Minibinder variants against a clostridial nicotinate-nucleotide adenylyltransferase

Target sequence: MINSDKIIGIMGGTFNPIHKGHTGIARCAYEQSDIDEILFMPSGTPAYKDNSPIVSATDRCNMVKLAIKPFDYMSLSTIETDRPGNTYTADTLAQIYDSYKKIYFIIGADSLLYIQDWYHPEYICSHCHLLCANRDNNSASVLIEQKHFLADKYGAVIDFIDVPELPYSSTDIRKKVAMGLSVKEDVGEEVEEYIKSRKLYV

Starting binder, 75 residues: SEEEAEAELRQRALLEFYRLYFRVKAAKDIDAPGDGYPPSEEEFRALARETYELAKKVPGPEEVAELFAEVEEWL

In silico complex, binder last:
């Protein structure tokens, strides 16, 4: 029996590291929908990102916890990092589908354009509402056509949210750290101090 | 009309390009959501080549011009 009447939004990602782009999108999703709580879910093992350095799940979870601290509607979920093997959104949704009144899955426009190539996209589309961050760089008509395709093929329910320009990149942040540059404006003071103390990305 | 038909063809070409482009880009990007089927190296190169060939067919070079250089690097 489902015991929660909460409506949640899932903010997934590697978070290597988390930055103000991630929390900014999550805040916009919260403000523009009926979400009660945003769950940040760091991935455990990326399905196809072999041979790239990703800091430990523990470090990524700790950085998420620090970054979301100012927001009382944001929480860390370790459900994906606690699961062995590759992380697939369909498996996550299968695990939590009956726990909440409604589940939004927050994605970028980039992901929406190829979500049909994810693991079991039909299951994903039938077990959550997709909430897509609309970026200025993508054509609105292309995204609308993709929405119709996913609705027709999988019964997907897709809504768009407006996000401001959020010019943050985990790749750029890692490069700045390797160069000895400050990333405080990208990740915040506490996350930057964590990165330094753990000697991450050097 | 001829203008409507041309616009529809352009839109289809652009959508197909974006679908392939972001799939291939995500396979290379450790920061992208890791939920796609992972391509083998052979599959990755085939997708990259297909994306490159599709980019040449998209009308209006401004819409994909910045991305074309990136696609060339995948090859």
């Amino acid at each position: 029996m489902i015991n929660s009447d909460k409506i949640i939004g899932i903010m997934g990602g590697t978070f290597n590291p988390i930055h103000k782009g991630h929390t900014g999108i999550a805040r916009c999703a919260y403000e523009q929908s009926d979400i009660d709580e945003i769950l940040f879910m760091p991935s455990g093992t990326p399905a196809y990102k072999d041979n790239s350095p990703i800091v430990s799940a523990t470090d990524r979870c700790n950085m998420v916890k620090l970054a979301i601290k100012p927001f009382d509607y944001m929480s860390l979920s370790t459900i994906e990092t606690d699961r062995p093997g590759n992380t697939y959104t369909a498996d996550t949704l299968a695990q939590i589908y009956d726990s909440y009144k409604k589940i939004y899955f927050i994605i970028g426009a980039d992901s929406l354009l190829y979500i049909q190539d994810w693991y079991h996209p039909e299951y994903i589309c039938s077990h959550c509402h997709l909430l897509c961050a609309n970026r200025d760089n993508n054509s609105a008509s292309v995204l609308i056509e993709q929405k119709h395709f996913l609705a027709d093929k999988y019964g997907a329910v897709i809504d768009f949210i407006d996000v401001p320009e959020l010019p943050y990149s985990s790749t750029d942040i890692r490069k700045k750290v390797a160069m000895g540059l400050s990333v405080k404006e990208d990740v915040g003071e506490e996350v930057e101090e964590y990165i330094k103390s753990r000697k991450l990305y050097v | 009309s001829e203008e409507e038909a041309e616009a529809e063809l352009r839109q289809r070409a652009l959508l197909e390009f974006y679908r392939l482009y972001f799939r291939v880009k995500a396979a290379k990007d450790i920061d992208a959501p890791g939920d796609g089927y992972p391509p083998s190296e052979e599959e990755f190169r085939a997708l990259a080549r297909e994306t490159y060939e599709l980019a040449k067919k998209v009308p209006g070079p401004e819409e994909v011009a910045e991305l074309f250089a990136e696609v060339e690097e995948w090859l």

The target was a probable nicotinate-nucleotide adenylyltransferase from Clostridia. The binder's first helix lay against a helical surface that included target L113, Y114, D117, V142 and Q146. The following loop reached target T171 and R174, as well as T89 and W118. All structures and binding outcomes here were computed, and none came from an experiment.

In round 1, with D29A installed, the binder was predicted to be inferior to the start. Loop residue D29 had only grazed target T171, and alanine instead brushed target K49. Binder D31 lost a hydrogen bond to target T171, so the aspartate may have helped position the loop. The mutation was dropped.

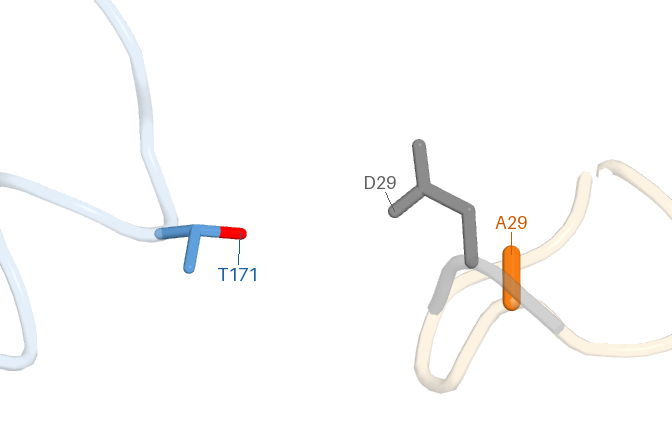
D29A near target T171, with the old side chain gray, the new one orange and target residues blue. Only one of the repeated predictions is pictured each time, with dashes for its possible hydrogen bonds; a bond that most other predictions lack is treated as absent in the text.

In round 2, modelled binding after R19D was far weaker. The arginine, on the first helix, had hydrogen-bonded to target Q146 and rested against F149, while the aspartate variant could not be placed reliably. A short acid probably lacked the reach and may have been repelled by target D117. R19 stayed.

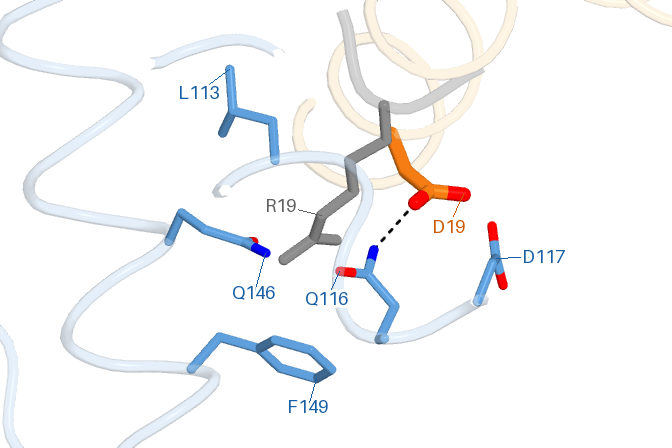
R19D with target D117, Q146 and F149.

The L15I form of round 3 was predicted to grip about as tightly as the start. On the first helix, isoleucine kept leucine's contact with target E145 but lost V142. Binder R19 traded target Q146 and F149 for Y114, Q116 and a salt bridge to D117, which may have compensated. L15 was retained.

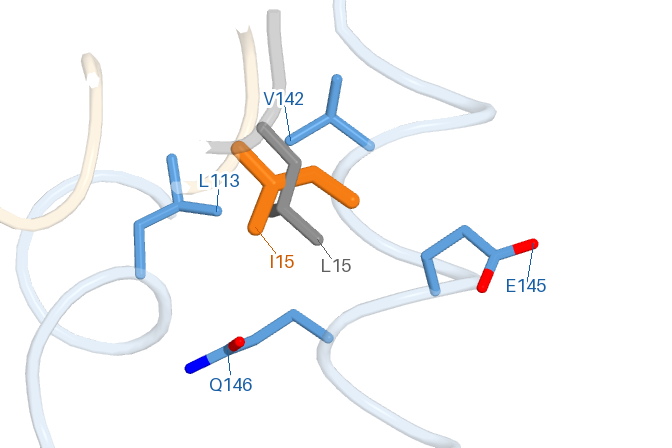
L15I beside target V142, E145 and Q146.

Round 4's F22V variant was expected to bind more weakly than the best design so far, and was set aside. Valine still met target D110 and L113 from the first helix and added Y114, while binder K25 gained a salt bridge to target D110. These contacts did not explain the loss, though valine may have filled the space less well than a ring.

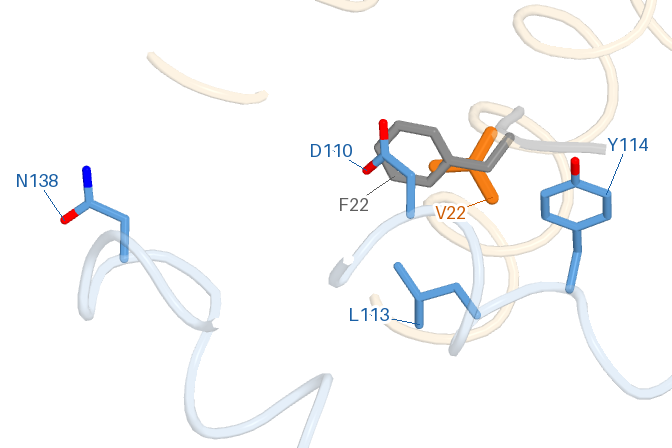
F22V among target D110, L113 and Y114.

Round 5 combined F22A, D29V, D31R and Y37F, and the computed hold was far looser than that of the best design so far. The pose shifted, and none of the new side chains made substantial contact. Binder D31 had hydrogen-bonded to target T171 and paired with R174, making charge reversal a plausible but unisolated cause. None was kept.

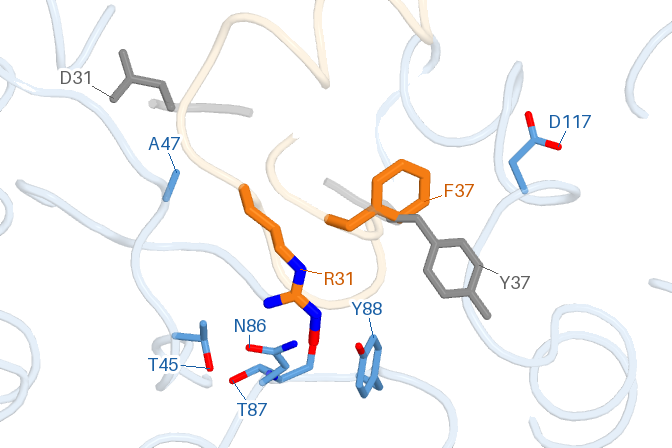
D31R and Y37F with target T45, Y88 and D117, the old binder laid onto the new pose.

In round 6, the F22W variant showed essentially unchanged predicted binding. Tryptophan sat against target D110 and L113 as phenylalanine had. Together with the valine result, this suggested a preference for a large aromatic group. F22 remained.

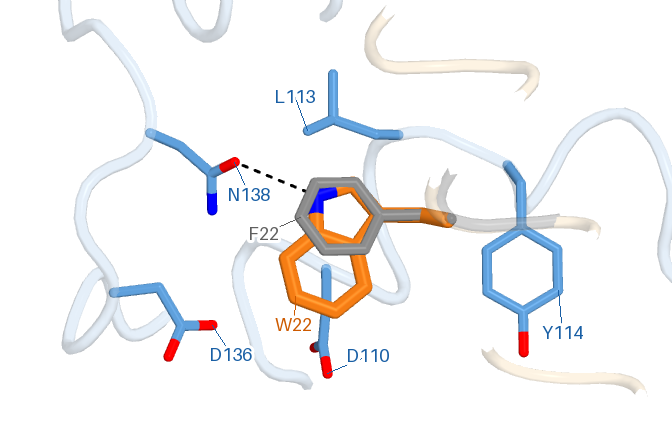
F22W with target D110, L113 and Y114.

With Y18M, R19I, F22N and D35L installed in round 7, the binder was predicted to be far inferior. Binder M18 and N22 still reached the target helices, but I19 could not supply arginine's hydrogen bond to target Q146. In the loop, L35 lay against target Y114 and D117, giving up aspartate's hydrogen bonding to T89. Either polar loss could have mattered, and the set was discarded.

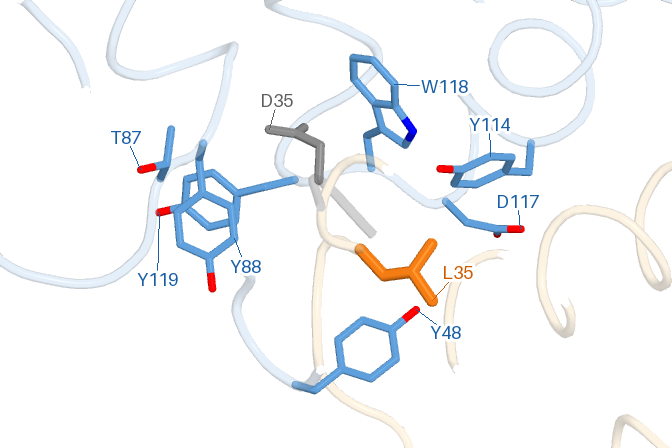
D35L among target Y88, Y114, D117 and W118.

In round 8, computed binding after G36A was stronger. The loop glycine had only skimmed target A47, whereas alanine nestled against target Y114 and W118. Its methyl group probably covered aromatic surface and may also have limited loop flexibility. Although binder D35 lost contact with target Y88, this became the best design so far.

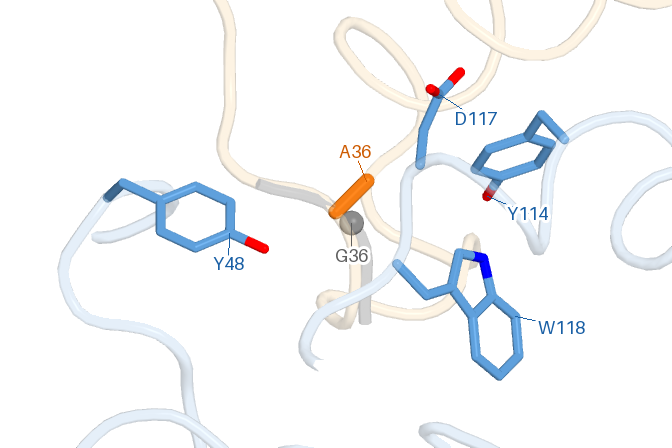
G36A beside target Y114 and W118.

The P59F form, built on G36A in round 9, gripped about as tightly in the model. Neither side chain at this loop position made lasting contact with the target, consistent with the neutral result. The variant was not adopted.

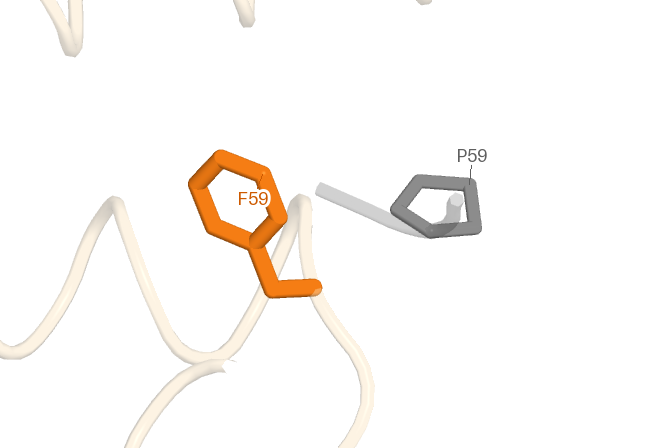
P59F, with no target residue near enough to draw.

Round 10's variant, carrying R19M, F22H, G34Y and D35A, was expected to bind far more weakly than the best design so far. Binder Y34 gained contact with target T87, but H22 lost target Y114. Binder M19 and A35 also forfeited the hydrogen bonding to target Q146 and T89, respectively. This echoed round 7, again without separating the causes, and all were dropped.

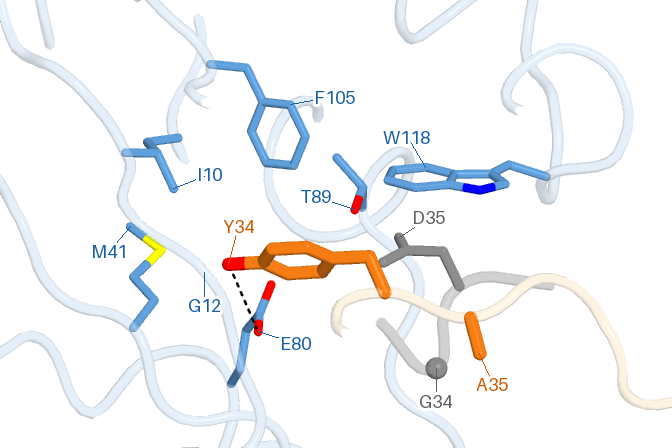
G34Y and D35A with target T89, F105 and W118, the old binder overlaid on the new pose.

Judged against the best design so far, the predicted hold of round 11's I30L variant was neither firmer nor looser. The loop isoleucine had touched target S52, P53 and R174. Leucine met target P53 and I54 and made a backbone hydrogen bond to K49, apparently an even exchange. I30 stayed.

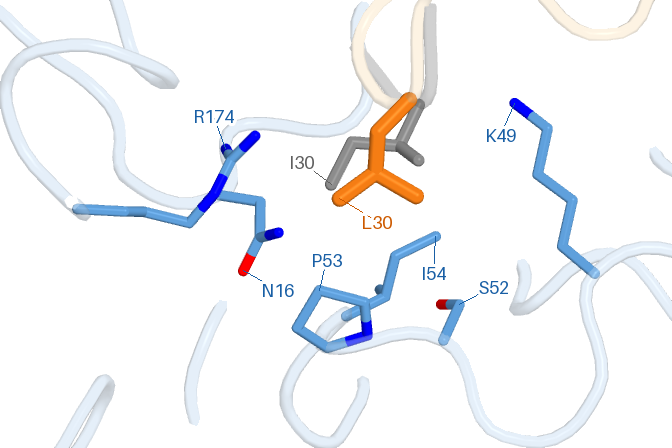
I30L with target K49, P53, I54 and R174.

In round 12, the Y37L variant showed about the same modelled binding and was not kept. The loop tyrosine had leaned on target Y88, which leucine scarcely reached. Either that contact mattered little or a new backbone hydrogen bond from binder I30 to target K49 offset its loss.

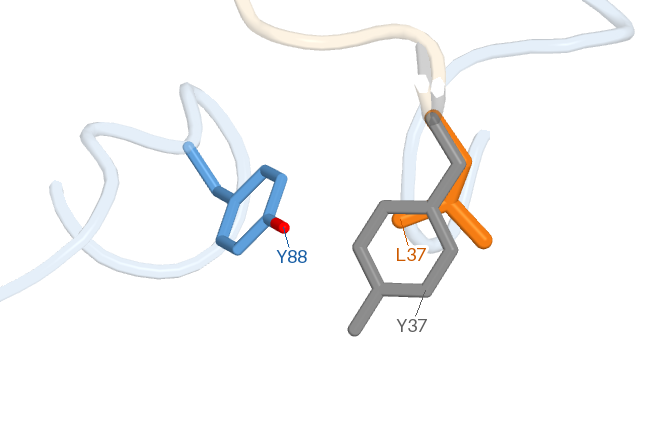
Y37L beside target Y88.

With L15N, A32N, A36K and P38M installed in round 13, the binder was predicted to be much inferior. The pose moved, with binder N15 hydrogen-bonding to target S141, while binder N32 made only glancing contacts and M38 remained on target Y48. Lysine lost alanine's snug fit against target Y114 and W118, and binder R19, R23 and I30 also lost contacts. The damage seemed widespread, and the set was rejected.

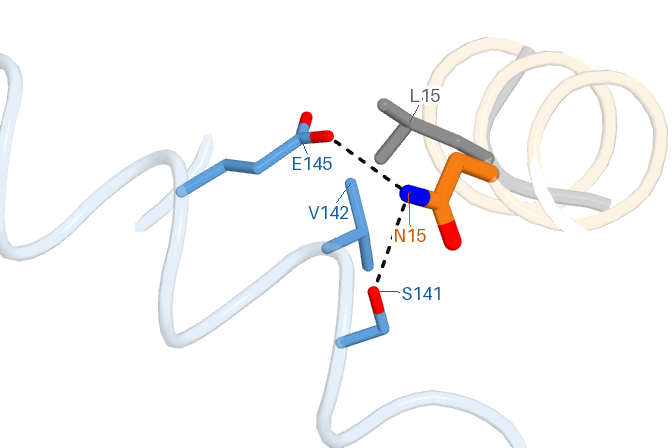
L15N with target S141, V142 and E145, the old binder superimposed on the new pose.

In round 14, predicted binding after A13R, K28L, Y37P and P59F was stronger, and all four were carried forward. Only P37 steadily touched the target, adding Y48 to the existing Y88 contact. The backbones of binder I30 and D31 gained hydrogen bonds to target K49 and T14, respectively. Proline may have settled the loop, but effects of R13 or L28 on the first helix could not be excluded. P59F alone had been neutral.

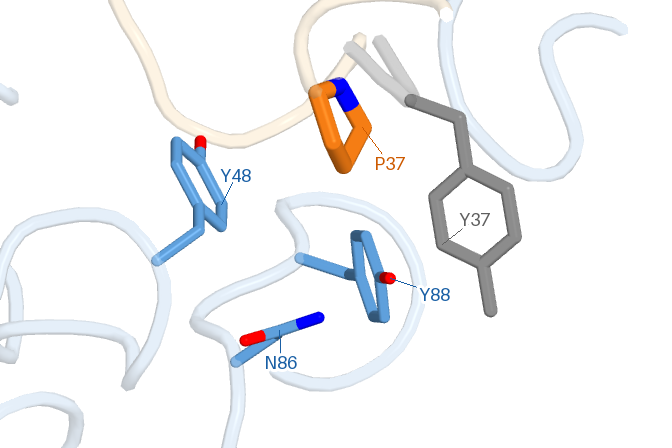
Y37P with target Y48, N86 and Y88.

In round 15, the F44V variant's computed hold was looser than that of the new best design. Neither residue, on the binder's second helix, had a steady target contact. Yet binder F22 lost target Y114, and binder P37 lost target Y48 and Y88, suggesting that the larger side chain supported the interface from within. F44 was retained.

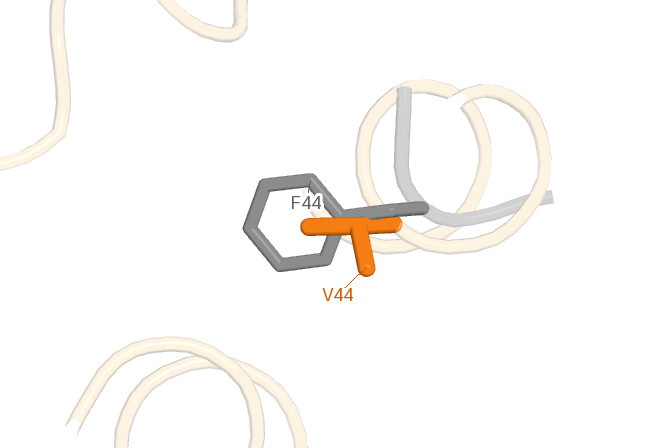
F44V, with no target residue within drawing range.

Round 16's P33W variant was expected to bind more weakly than the best design so far. The loop proline had rested on target W118, whereas tryptophan reached target G12, G13, F105 and I107. Binder I30 and A32 lost their backbone hydrogen bonding to target K49, so accommodating the bulk probably distorted the loop. P33 stayed.

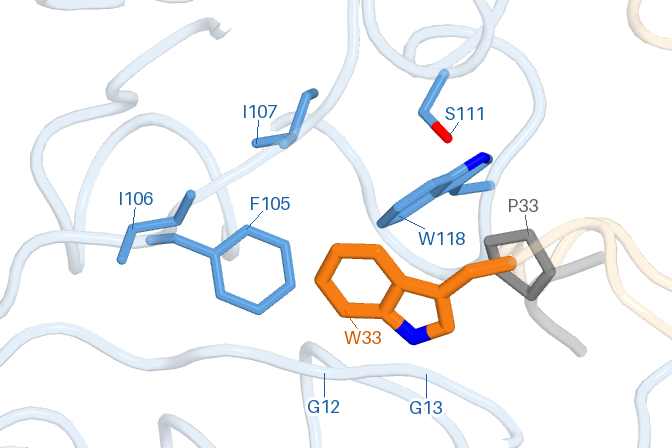
P33W among target G12, G13, F105, I107 and W118.

In round 17, the variant with L14A, F22Y, D31E and P38A had a looser predicted hold. Binder E31 kept the salt bridge to target R174 but not the hydrogen bonds to T14 and T171, hinting that length mattered alongside charge. The alanines largely gave up target V142 and Y48, and binder Y22 lost target Y114. No single mutation could be blamed, and none was kept.

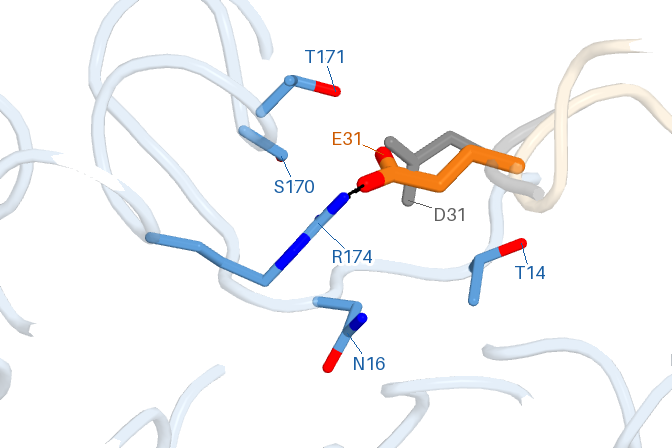
D31E with target T14, T171 and R174.

The best design overall came from round 14 and carried A13R, K28L, G36A, Y37P and P59F. It was predicted to bind far better than the start, with a confidently modelled interface.

Its sequence: SEEEAEAELRQRRLLEFYRLYFRVKAALDIDAPGDAPPPSEEEFRALARETYELAKKVFGPEEVAELFAEVEEWL

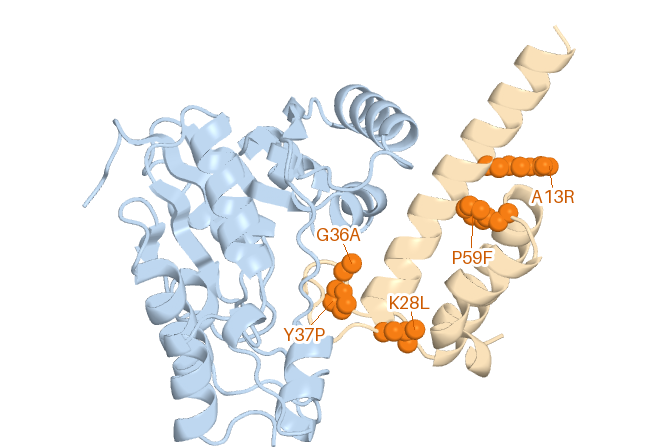
The whole final complex, with the target pale blue, the binder pale orange and side chains that differ from the start as orange spheres.

On the binder's first helix, the predictions favored hydrophobic residues at 14, 15 and 18 over target V142, and a large aromatic at 22 against target D110 and L113. They also favored arginine at 19 near target Q146 and F149. Binder R23 paired with target D117 but was never varied.

In the loop, they favored aspartate at 31 for target T171 and R174, and at 35 for target T89, although those positions were changed only in combinations. Alanine at 36, against target Y114 and W118, was the only gain isolated by a single mutation. Position 30 accepted isoleucine or leucine, and the preferred loop laid prolines at 33, 37 and 38 against target aromatics. The predictions argued against an acid at 19, alanine at 29, tryptophan at 33, and shrinking F22 or the supporting F44 to valine.